The target is a 2'-5' RNA ligase from Persicobacter.

Target sequence: MKNKETDRFFIAIVPEEPVFHDLHQFKLEAATHFSTSGALKSPPHLTLHMPFLWKKKKLNQLKTTISNFASQETGFEIELNNFNQFPPRVIFVDVKQSMELSNLQTKLKKMMKRELNLFNADYKERPFRPHFTIAFRDLKKAIFPEAWNFFKEKQYTQTIQVKYITLLKHDGNVWEVYEKFHFDG

Starting minibinder sequence: EPLTKEEIEQYLNVIEYFDDDDVKEEFKAEYYPNGVTFDIDDEDYYEKIQKYIDAFFEYFYKNFGDAF

In silico complex, binder last:
């Protein structure tokens, strides 16, 4: 229930170039070939915390809290490893298992709950499944087999240096990178 | 465990993000074909909202997996 007193945010890893460009191009391929453009409503991202409402007048509290959290974290690598699916309607670039990434998400969830009273990092403790979505929302079941056949044989491997987390803000139409919070641990 | 009022507001915000999208209309067609309303004066108001939120995420995970 968005109103003029609040904004919508979420927290994610937004990759640097060339991975940012590569993932964006995969979203454009999905839109061009299969008319599924819903994933273009956000930049390439790996979600760490579901969208939440935050009061505009408390924005400095939000930013300072996230900044303090990020400053205590140490950088690490994650590996992107080809395409995968959540049948029957989602295609994504997969992320290899990473204890550092899982630990980051767990710590962020606990901090957001403790410091900001935000309990919706996930829903009912559903396991963290890191991924970069390429197509969903308007990817219809009837088109999904053809779309998956297009992506499933593509090979894409890349390494991302995770040295910051990103706060994204919804402008009423799309999600935009609002602020990056660098690790300093 | 029951959701607090603040948790309900945040999860309804997640669902509201899909208000102008086939995702929400498909969800309602499947889980609430006869409609659903929330009256704050009803004894079971918060229980009904929590069931609605649970149903939405069940629908979402069935169709979109962990796509959040």
């Amino acid at each position: 229930m968005k109103n003029k007193e609040t904004d919508r945010f979420f927290i994610a890893i937004v990759p640097e170039e060339p991975v940012f460009h590569d993932l964006h191009q995969f979203k454009l391929e999905a839109a061009t070939h299969f008319s599924t453009s819903g994933a273009l409503k956000s930049p390439p991202h790996l979600t760490l915390h579901m969208p939440f409402l935050w009061k505009k007048k408390k924005l400095n509290q939000l930013k300072t809290t996230i900044s303090n959290f990020a400053s205590q974290e140490t950088g690490f690598e994650i590996e992107l490893n080809n395409f995968n699916q959540f049948p029957p309607r989602v295609i994504f670039v997969d992320v290899k298992q990473s204890m550092e990434l899982s630990n980051l998400q767990t710590k962020l969830k606990k901090m957001m709950k403790r410091e900001l009273n935000l309990f919706n990092a996930d829903y009912k403790e559903r396991p963290f499944r890191p991924h970069f979505t390429i197509a969903f929302r308007d990817l219809k079941k009837a088109i999904f087999p053809e779309a998956w056949n297009f992506f499933k044989e593509k090979q894409y491997t890349q390494t991302i240096q995770v040295k910051y987390i990103t706060l994204l803000k919804h402008d009423g139409n799309v999600w935009e990178v609002y602020e990056k919070f660098h690790f300093d641990g | 465990e029951p959701l607090t009022k603040e948790e309900i507001e945040q999860y309804l915000n997640v669902i509201e993000y899909f208000d102008d999208d086939d995702v929400k209309e498909e969800f309602k067609a499947e889980y609430y074909p006869n409609g659903v309303t929330f009256d704050i004066d009803d004894e079971d108001y918060y229980e009904k909202i929590q069931k609605y939120i649970d149903a939405f995420f069940e629908y979402f995970y069935k169709n979109f997996g962990d796509a959040f």

All structures and binding outcomes described here are computed predictions, not measurements.

## Trial 1: positions 11 and 57

The binder receives two substitutions, Tyr11 to Lys and Phe57 to His. Both original rings pack against target Tyr123, with Tyr11 also touching target Asn120 and Phe57 target Met50. The variant is predicted to bind about as well as its parent, the best design so far, which is therefore kept. Lys11 retains a hydrogen bond to the backbone of target Asp122, and His57 still meets Tyr123. New hydrogen bonds from binder Glu6 and Gln10 may offset the lost packing.

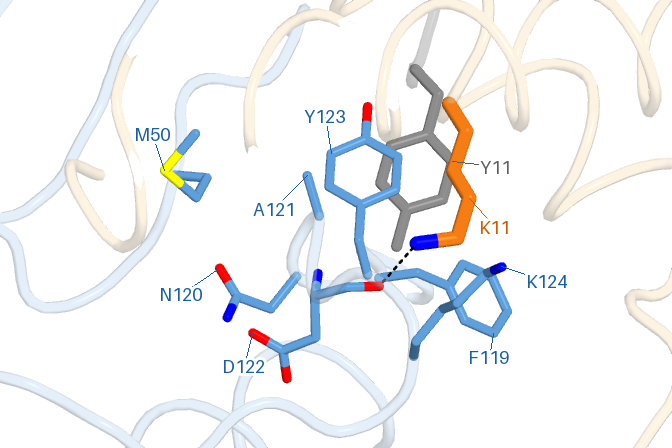
Tyr11 to Lys near target Asn120, Asp122 and Tyr123, with the old side chain gray, the new one orange and target residues blue. Dashes in these pictures mark polar contacts in a single prediction; only those that persist from model to model count as bonds in the text.

## Trial 2: positions 7, 54 and 68

Glu7, which lies against target Phe119, changes to Val, and Phe68, against target Met50, to Tyr. Asp54, hydrogen-bonded to target Tyr123 and paired with Lys124, becomes Phe. This binder is a weaker predicted hit than the parent. Val7 still touches Phe119 and Tyr68 reaches target Thr47 and Pro51, but Phe54 only packs on Tyr123. Losing the aspartate's polar bonds may contribute.

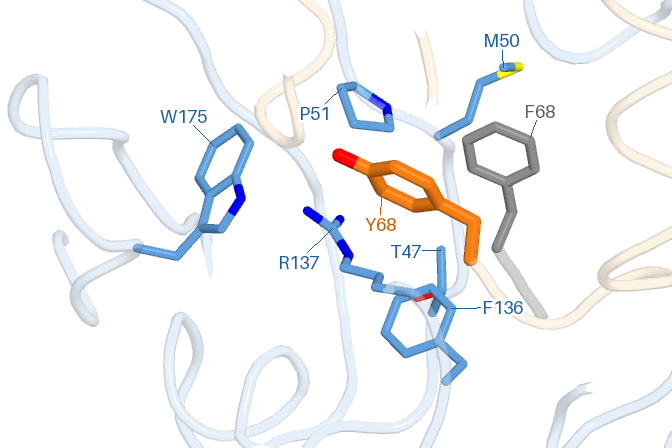
Phe68 to Tyr near target Thr47, Met50 and Pro51.

## Trial 3: positions 17, 18 and 66

The substitutions are Tyr17 to Ile, Phe18 to Ile and Asp66 to Thr. Both rings rest on target Arg137, Tyr17 also meets target His170 and Trp175, and Asp66 forms a salt bridge with target Arg126. Together, the changes probably leave the binder binding more tightly, and the variant becomes the parent. Ile17 settles against target Arg8, Pro51, Phe52, Leu53 and Trp175, and Ile18 against Met50 and Pro51, while Thr66 makes little contact. Compact, branched side chains seem to suit this largely nonpolar patch, although no substitution is tested alone.

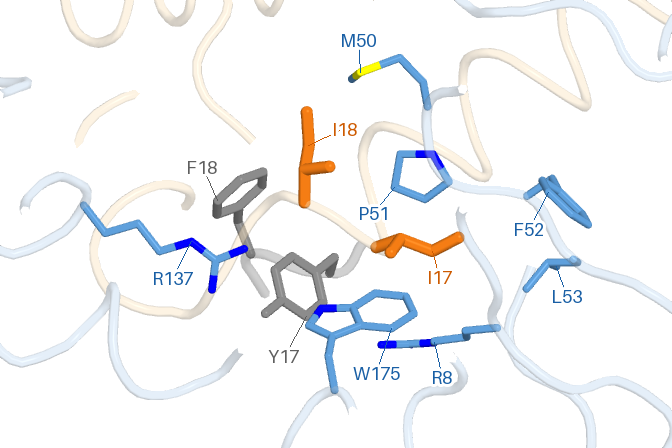
Tyr17 to Ile and Phe18 to Ile near target Met50, Pro51, Phe52 and Leu53.

## Trial 4: positions 7, 64 and 68

Glu7 changes to Asp, and Phe64 and Phe68 each to Met. Glu7 touches target Phe119, and Phe64 covers target Arg89, Val90 and Arg137. In this parent, Phe68 sits among target Phe10, Met50, Pro51 and Trp175. The substitutions presumably make the binder far inferior at binding and are discarded. The binder cannot be placed reliably, so its contacts are unknown, but flexible methionines may fill these sites less well than rigid rings.

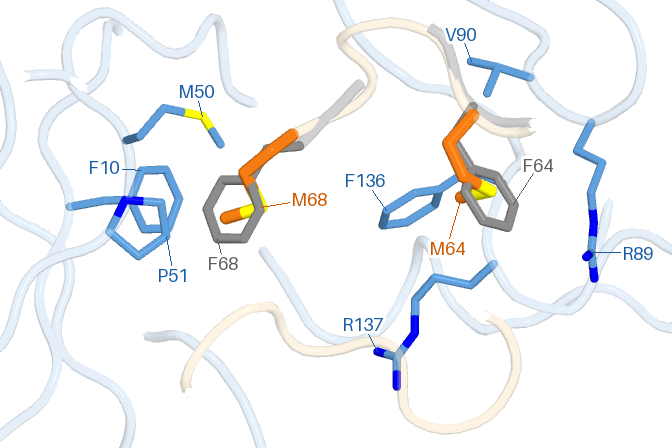
Phe68 to Met and Phe64 to Met near target Phe10, Met50, Val90 and Arg137.

## Trial 5: positions 17, 61 and 64

This trial combines Ile17 to Thr, Tyr61 to Leu and Phe64 to Trp. The original residues touch the target's Pro51 patch, Arg126 and the Val90 region, respectively. The modelled interaction is greatly weakened, and the parent stays. Trp64 preserves the ring's contacts, but Leu61 loses Arg126, and Thr17 gives up target Phe52, Leu53 and Trp175. A smaller, polar residue at 17 probably covers that patch poorly.

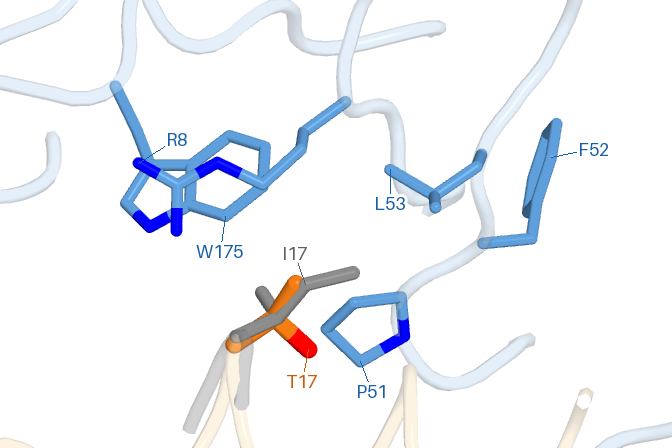
Ile17 to Thr near target Arg8, Pro51 and Trp175.

## Trial 6: positions 17 and 54

Ile17, on the target's Pro51 patch, changes to Pro, and Asp54, now only grazing target Tyr123 and Lys124, to Ser. The binder is expected to stick less well than the parent. Ser54 remains marginal, while Pro17 touches only target Arg8. Lost nonpolar packing is again a likely cause, and proline, lacking a backbone amide hydrogen, may also disturb the first helix.

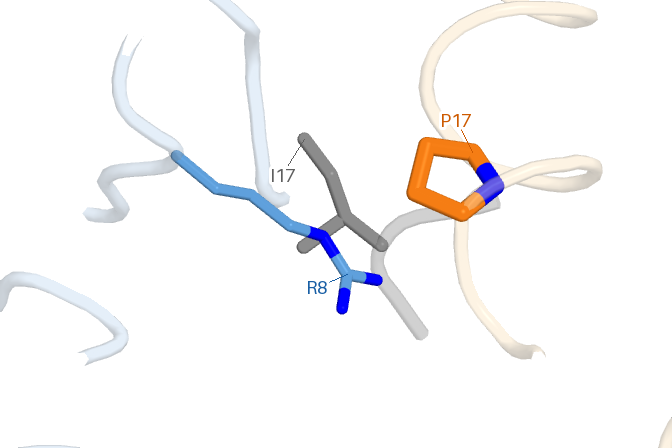
Ile17 to Pro near target Arg8, with the old binder laid onto the new pose.

## Trial 7: positions 11, 26 and 57

The substitutions are Tyr11 to Trp, Glu26 to Gly and Phe57 to Val. Tyr11 lies on target Phe119, Ala121 and Tyr123, Glu26 pairs with target Arg89 and Lys140, and Phe57 meets target Tyr123. The variant is predicted to bind far worse and is dropped. Trp11 finds target Met50 and Asn120, but Val57 scarcely reaches Tyr123 and Gly26 makes no lasting contact. The missing salt bridges and glycine's poor helix propensity could both matter.

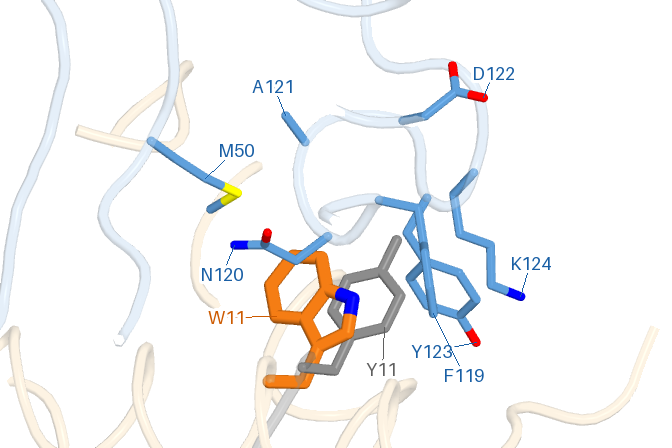
Tyr11 to Trp near target Met50, Asn120 and Tyr123.

## Trial 8: positions 6 and 60

Glu6, hydrogen-bonded to target Asn117, changes to Leu, and Phe60, which has no consistent target contact, to Tyr. This binder is a stronger predicted hit and becomes the parent. Leu6 packs against target Phe119, and Tyr60 hydrogen-bonds to target Arg137. Either could help: leucine suits an aromatic neighbour, and tyrosine adds a hydroxyl while preserving the ring.

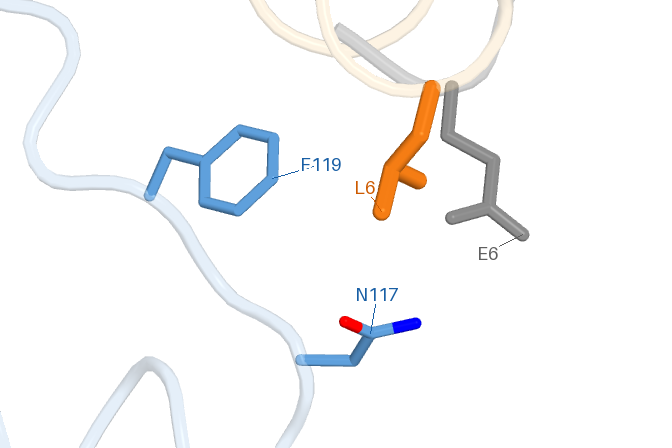
Glu6 to Leu near target Asn117 and Phe119.

## Trial 9: positions 63, 65 and 68

Asn63 changes to Tyr, Gly65 to Phe and Phe68 to His. Asn63 touches target Arg89, Gly65 brushes target Phe86, and Phe68 occupies the target's Phe10 site. The changes probably leave binding much looser, so the parent stands. The binder shifts, with Tyr63 meeting target Pro88 and Arg89, Phe65 remaining peripheral and His68 losing steady contact. A polar imidazole seems ill suited to the nonpolar site.

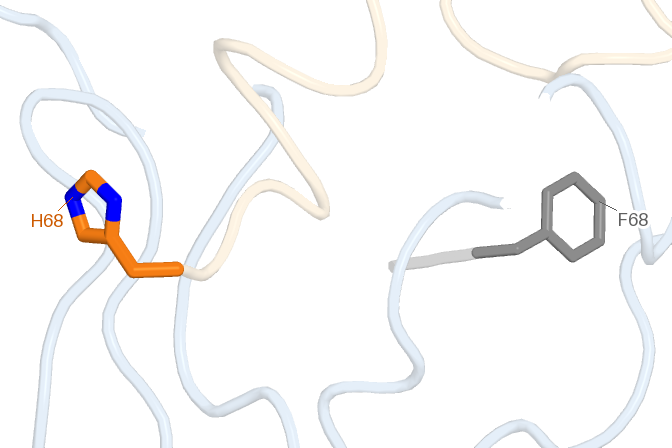
Phe68 to His, with the old binder laid onto the new pose and no target residue near enough to draw.

## Trial 10: positions 4 and 14

Thr4, which makes no regular target contact, changes to Ser, and Val14, against target Ala121, to Ala. These substitutions presumably leave binding on par with the parent, which is retained. Ala14 only skims target Pro51 and Asn120, but binder Tyr11 and Phe57 gain contact with target Met50, perhaps compensating.

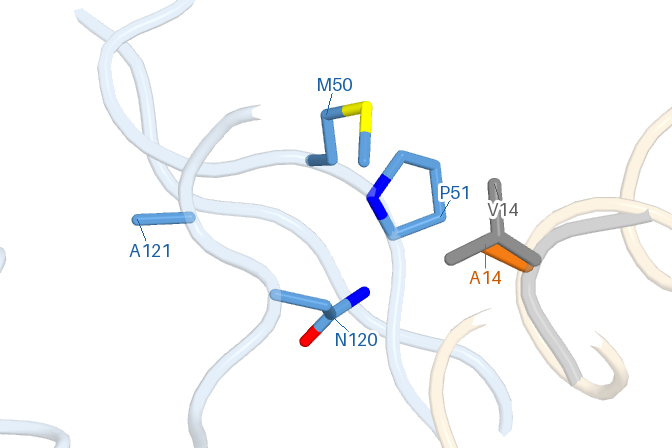
Val14 to Ala near target Pro51, Asn120 and Ala121.

## Trial 11: positions 19, 24 and 27

The substitutions are Asp19 to Ala, Lys24 to Leu and Phe27 to Glu, none at a position in steady contact with the target. The modelled interaction is strengthened, and all three are carried forward. Ala19 stays clear, Leu24 packs on target Arg137, and Glu27 pairs with target Arg89 and Lys140, replacing binder Glu26 at Arg89. Removing a positive charge and adding a negative one plausibly suits this basic surface.

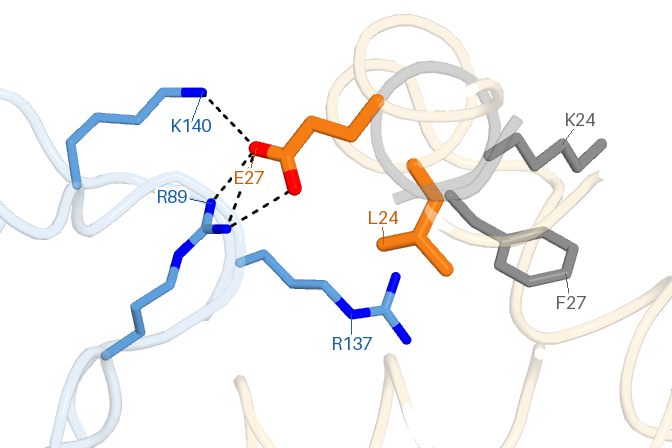
Phe27 to Glu and Lys24 to Leu near target Arg89, Arg137 and Lys140, with the old binder laid onto the new pose.

## Trial 12: positions 23 and 63

Val23, packed on target Arg137 and Asp138, changes to Gln, and Asn63, hydrogen-bonded to target Arg89, to Ala. The binder is expected to stick far less well than the parent. Gln23 keeps only Asp138, and Ala63 cannot form the side-chain hydrogen bond. Loosening the hold on both arginines may explain the drop.

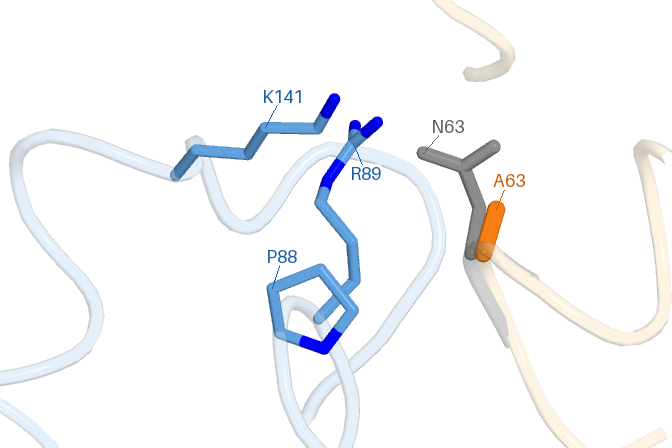
Asn63 to Ala near target Pro88 and Arg89.

## Trial 13: positions 14 and 36

Val14, now touching target Pro51 and Ala121, changes to Ala, and Val36, outside the interface, to Lys. The variant is predicted to bind about as well, so the parent stays. Ala14 again makes slight contact and Lys36 none, while binder Tyr11 moves onto target Met50 and Asn120. Neighbours appear able to make up for a smaller residue at 14.

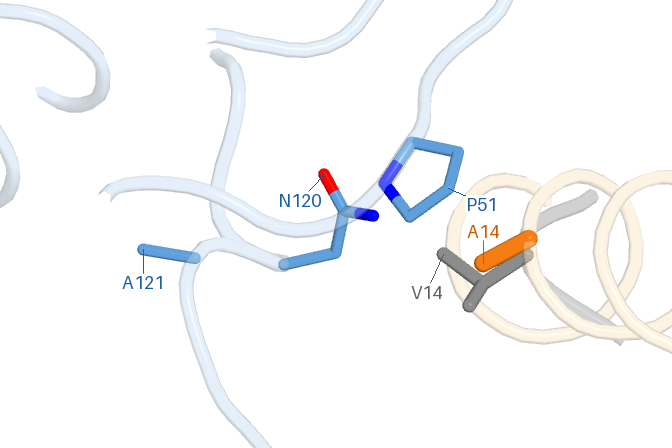
Val14 to Ala near target Pro51, Asn120 and Ala121.

## Trial 14: positions 14, 23 and 29

Val14 to Ala is combined with Val23 to Asp and Ala29 to Lys. Val14 touches target Pro51 and Ala121, Val23 meets target Arg137 and Asp138, and Ala29 has no steady partner. This binder is a weaker predicted hit and is not kept. Asp23 brings a like charge close to Asp138, and binder Leu24 and Glu26 lose their hold on target Arg137 and Lys140. Since Ala14 is tolerated in earlier trials and Lys29 stays clear, repulsion is the likeliest cause.

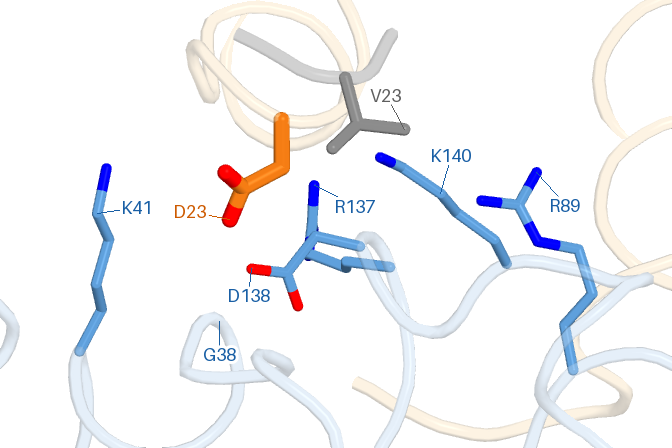
Val23 to Asp near target Arg137, Asp138 and Lys140.

## Trial 15: positions 54 and 65

Asp54, which in this parent hydrogen-bonds to target Tyr123, changes to Lys, and Gly65, skirting target Phe86, to Asp. The pair probably leaves binding less tight, and the parent remains. Asp65 gains a salt bridge with target Arg126, but Lys54 hardly touches Tyr123 and binder Asp21 loses its bridge to target Arg137. A positive charge near target Lys124, or the loss of glycine's flexibility, may contribute.

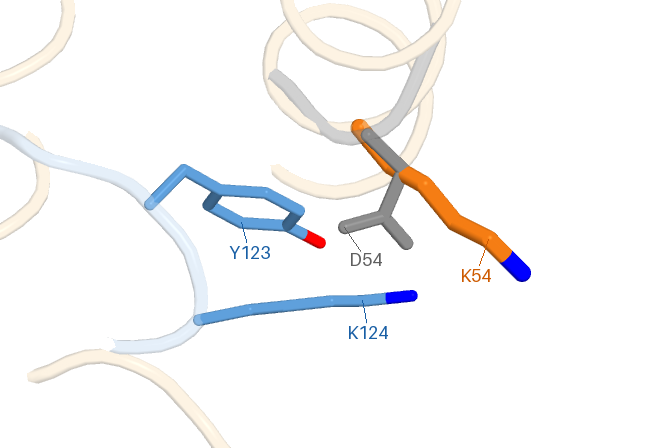
Asp54 to Lys near target Tyr123 and Lys124.

## Trial 16: positions 14, 46 and 59

The substitutions are Val14 to Ala, Tyr46 to Gln and Tyr59 to Trp. Val14 meets target Pro51 and Ala121, Tyr46 has no regular target contact, and Tyr59 grazes target Arg89. The binder is presumably inferior to the parent at binding. Gln46 stays clear and Trp59 remains marginal, while Ala14 recedes as before, so the contacts offer no clear explanation.

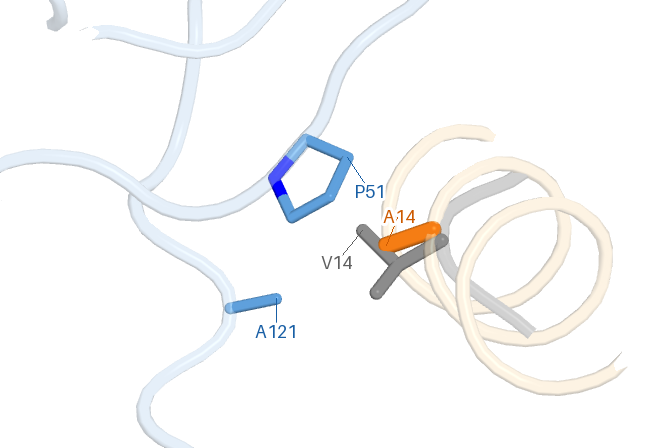
Val14 to Ala near target Pro51 and Ala121.

## Trial 17: positions 3 and 54

Leu3 changes to Tyr and Asp54 to Leu; both original residues contact target Tyr123. The modelled interaction is preserved, and the parent is kept. Tyr3 loses contact and Leu54 makes little, but binder Glu58 now hydrogen-bonds to Tyr123. The Asp54 bond thus seems replaceable, and its loss alone may not explain the earlier declines.

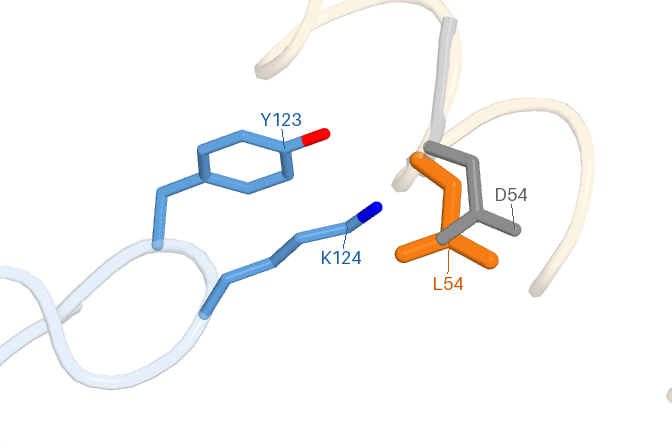
Asp54 to Leu near target Tyr123 and Lys124.

## Trial 18: positions 34, 36 and 49

Asn34 changes to Pro, Val36 to Lys and Ile49 to Ala, all at positions without steady target contact. The binder is expected to stick less well than the parent. The new residues also stay clear, though binder Leu3, Gln10 and Tyr11 lose some packing on the target. With Lys36 tolerated in trial 13, an indirect effect of Pro34 or Ala49 on the fold is plausible.

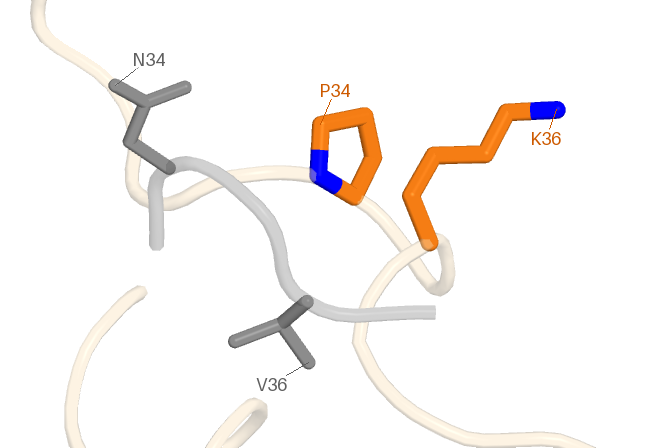
Asn34 to Pro and Val36 to Lys, with the old binder laid onto the new pose and no target residue near enough to draw.

## What the predictions favor

The best design is the trial 11 variant, which also carries the substitutions of trials 3 and 8. It has a confidently modelled interface and is predicted to bind far better than the starting design.

Final sequence: EPLTKLEIEQYLNVIEIIADDDVLEEEKAEYYPNGVTFDIDDEDYYEKIQKYIDAFFEYYYKNFGTAF

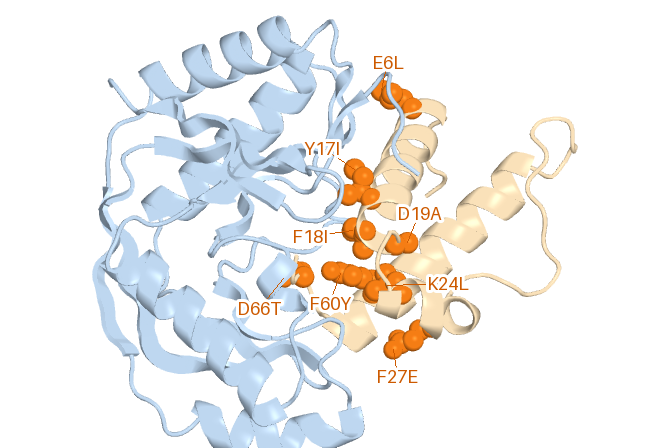
The final complex, with the target pale blue, the binder pale orange and side chains that differ from the start as orange spheres.

The predictions favor nonpolar side chains on the target surface around Met50, Pro51 and Trp175, notably Ile at binder position 17 and Phe at 68. Binder Phe64 covers target Val90, while Tyr11 and Phe57 pack on target Tyr123. The target's basic residues call for acidic partners: binder Asp20 for Arg8, Asp21 for Arg137, Glu26 for Lys140, and Glu27 for both Arg89 and Lys140. Binder Val23 and Leu24 add packing on Arg137, and Asn63 a hydrogen bond to Arg89.

Position 14 tolerates Ala, and 54 can accept Leu when another residue bonds to target Tyr123. Although the substitutions come in groups, the predictions argue against Thr or Pro at 17, Gly at 26, polar residues at 23 (particularly an acid beside target Asp138), removal of the amide at 63, and replacement of the phenylalanines at 64 and 68.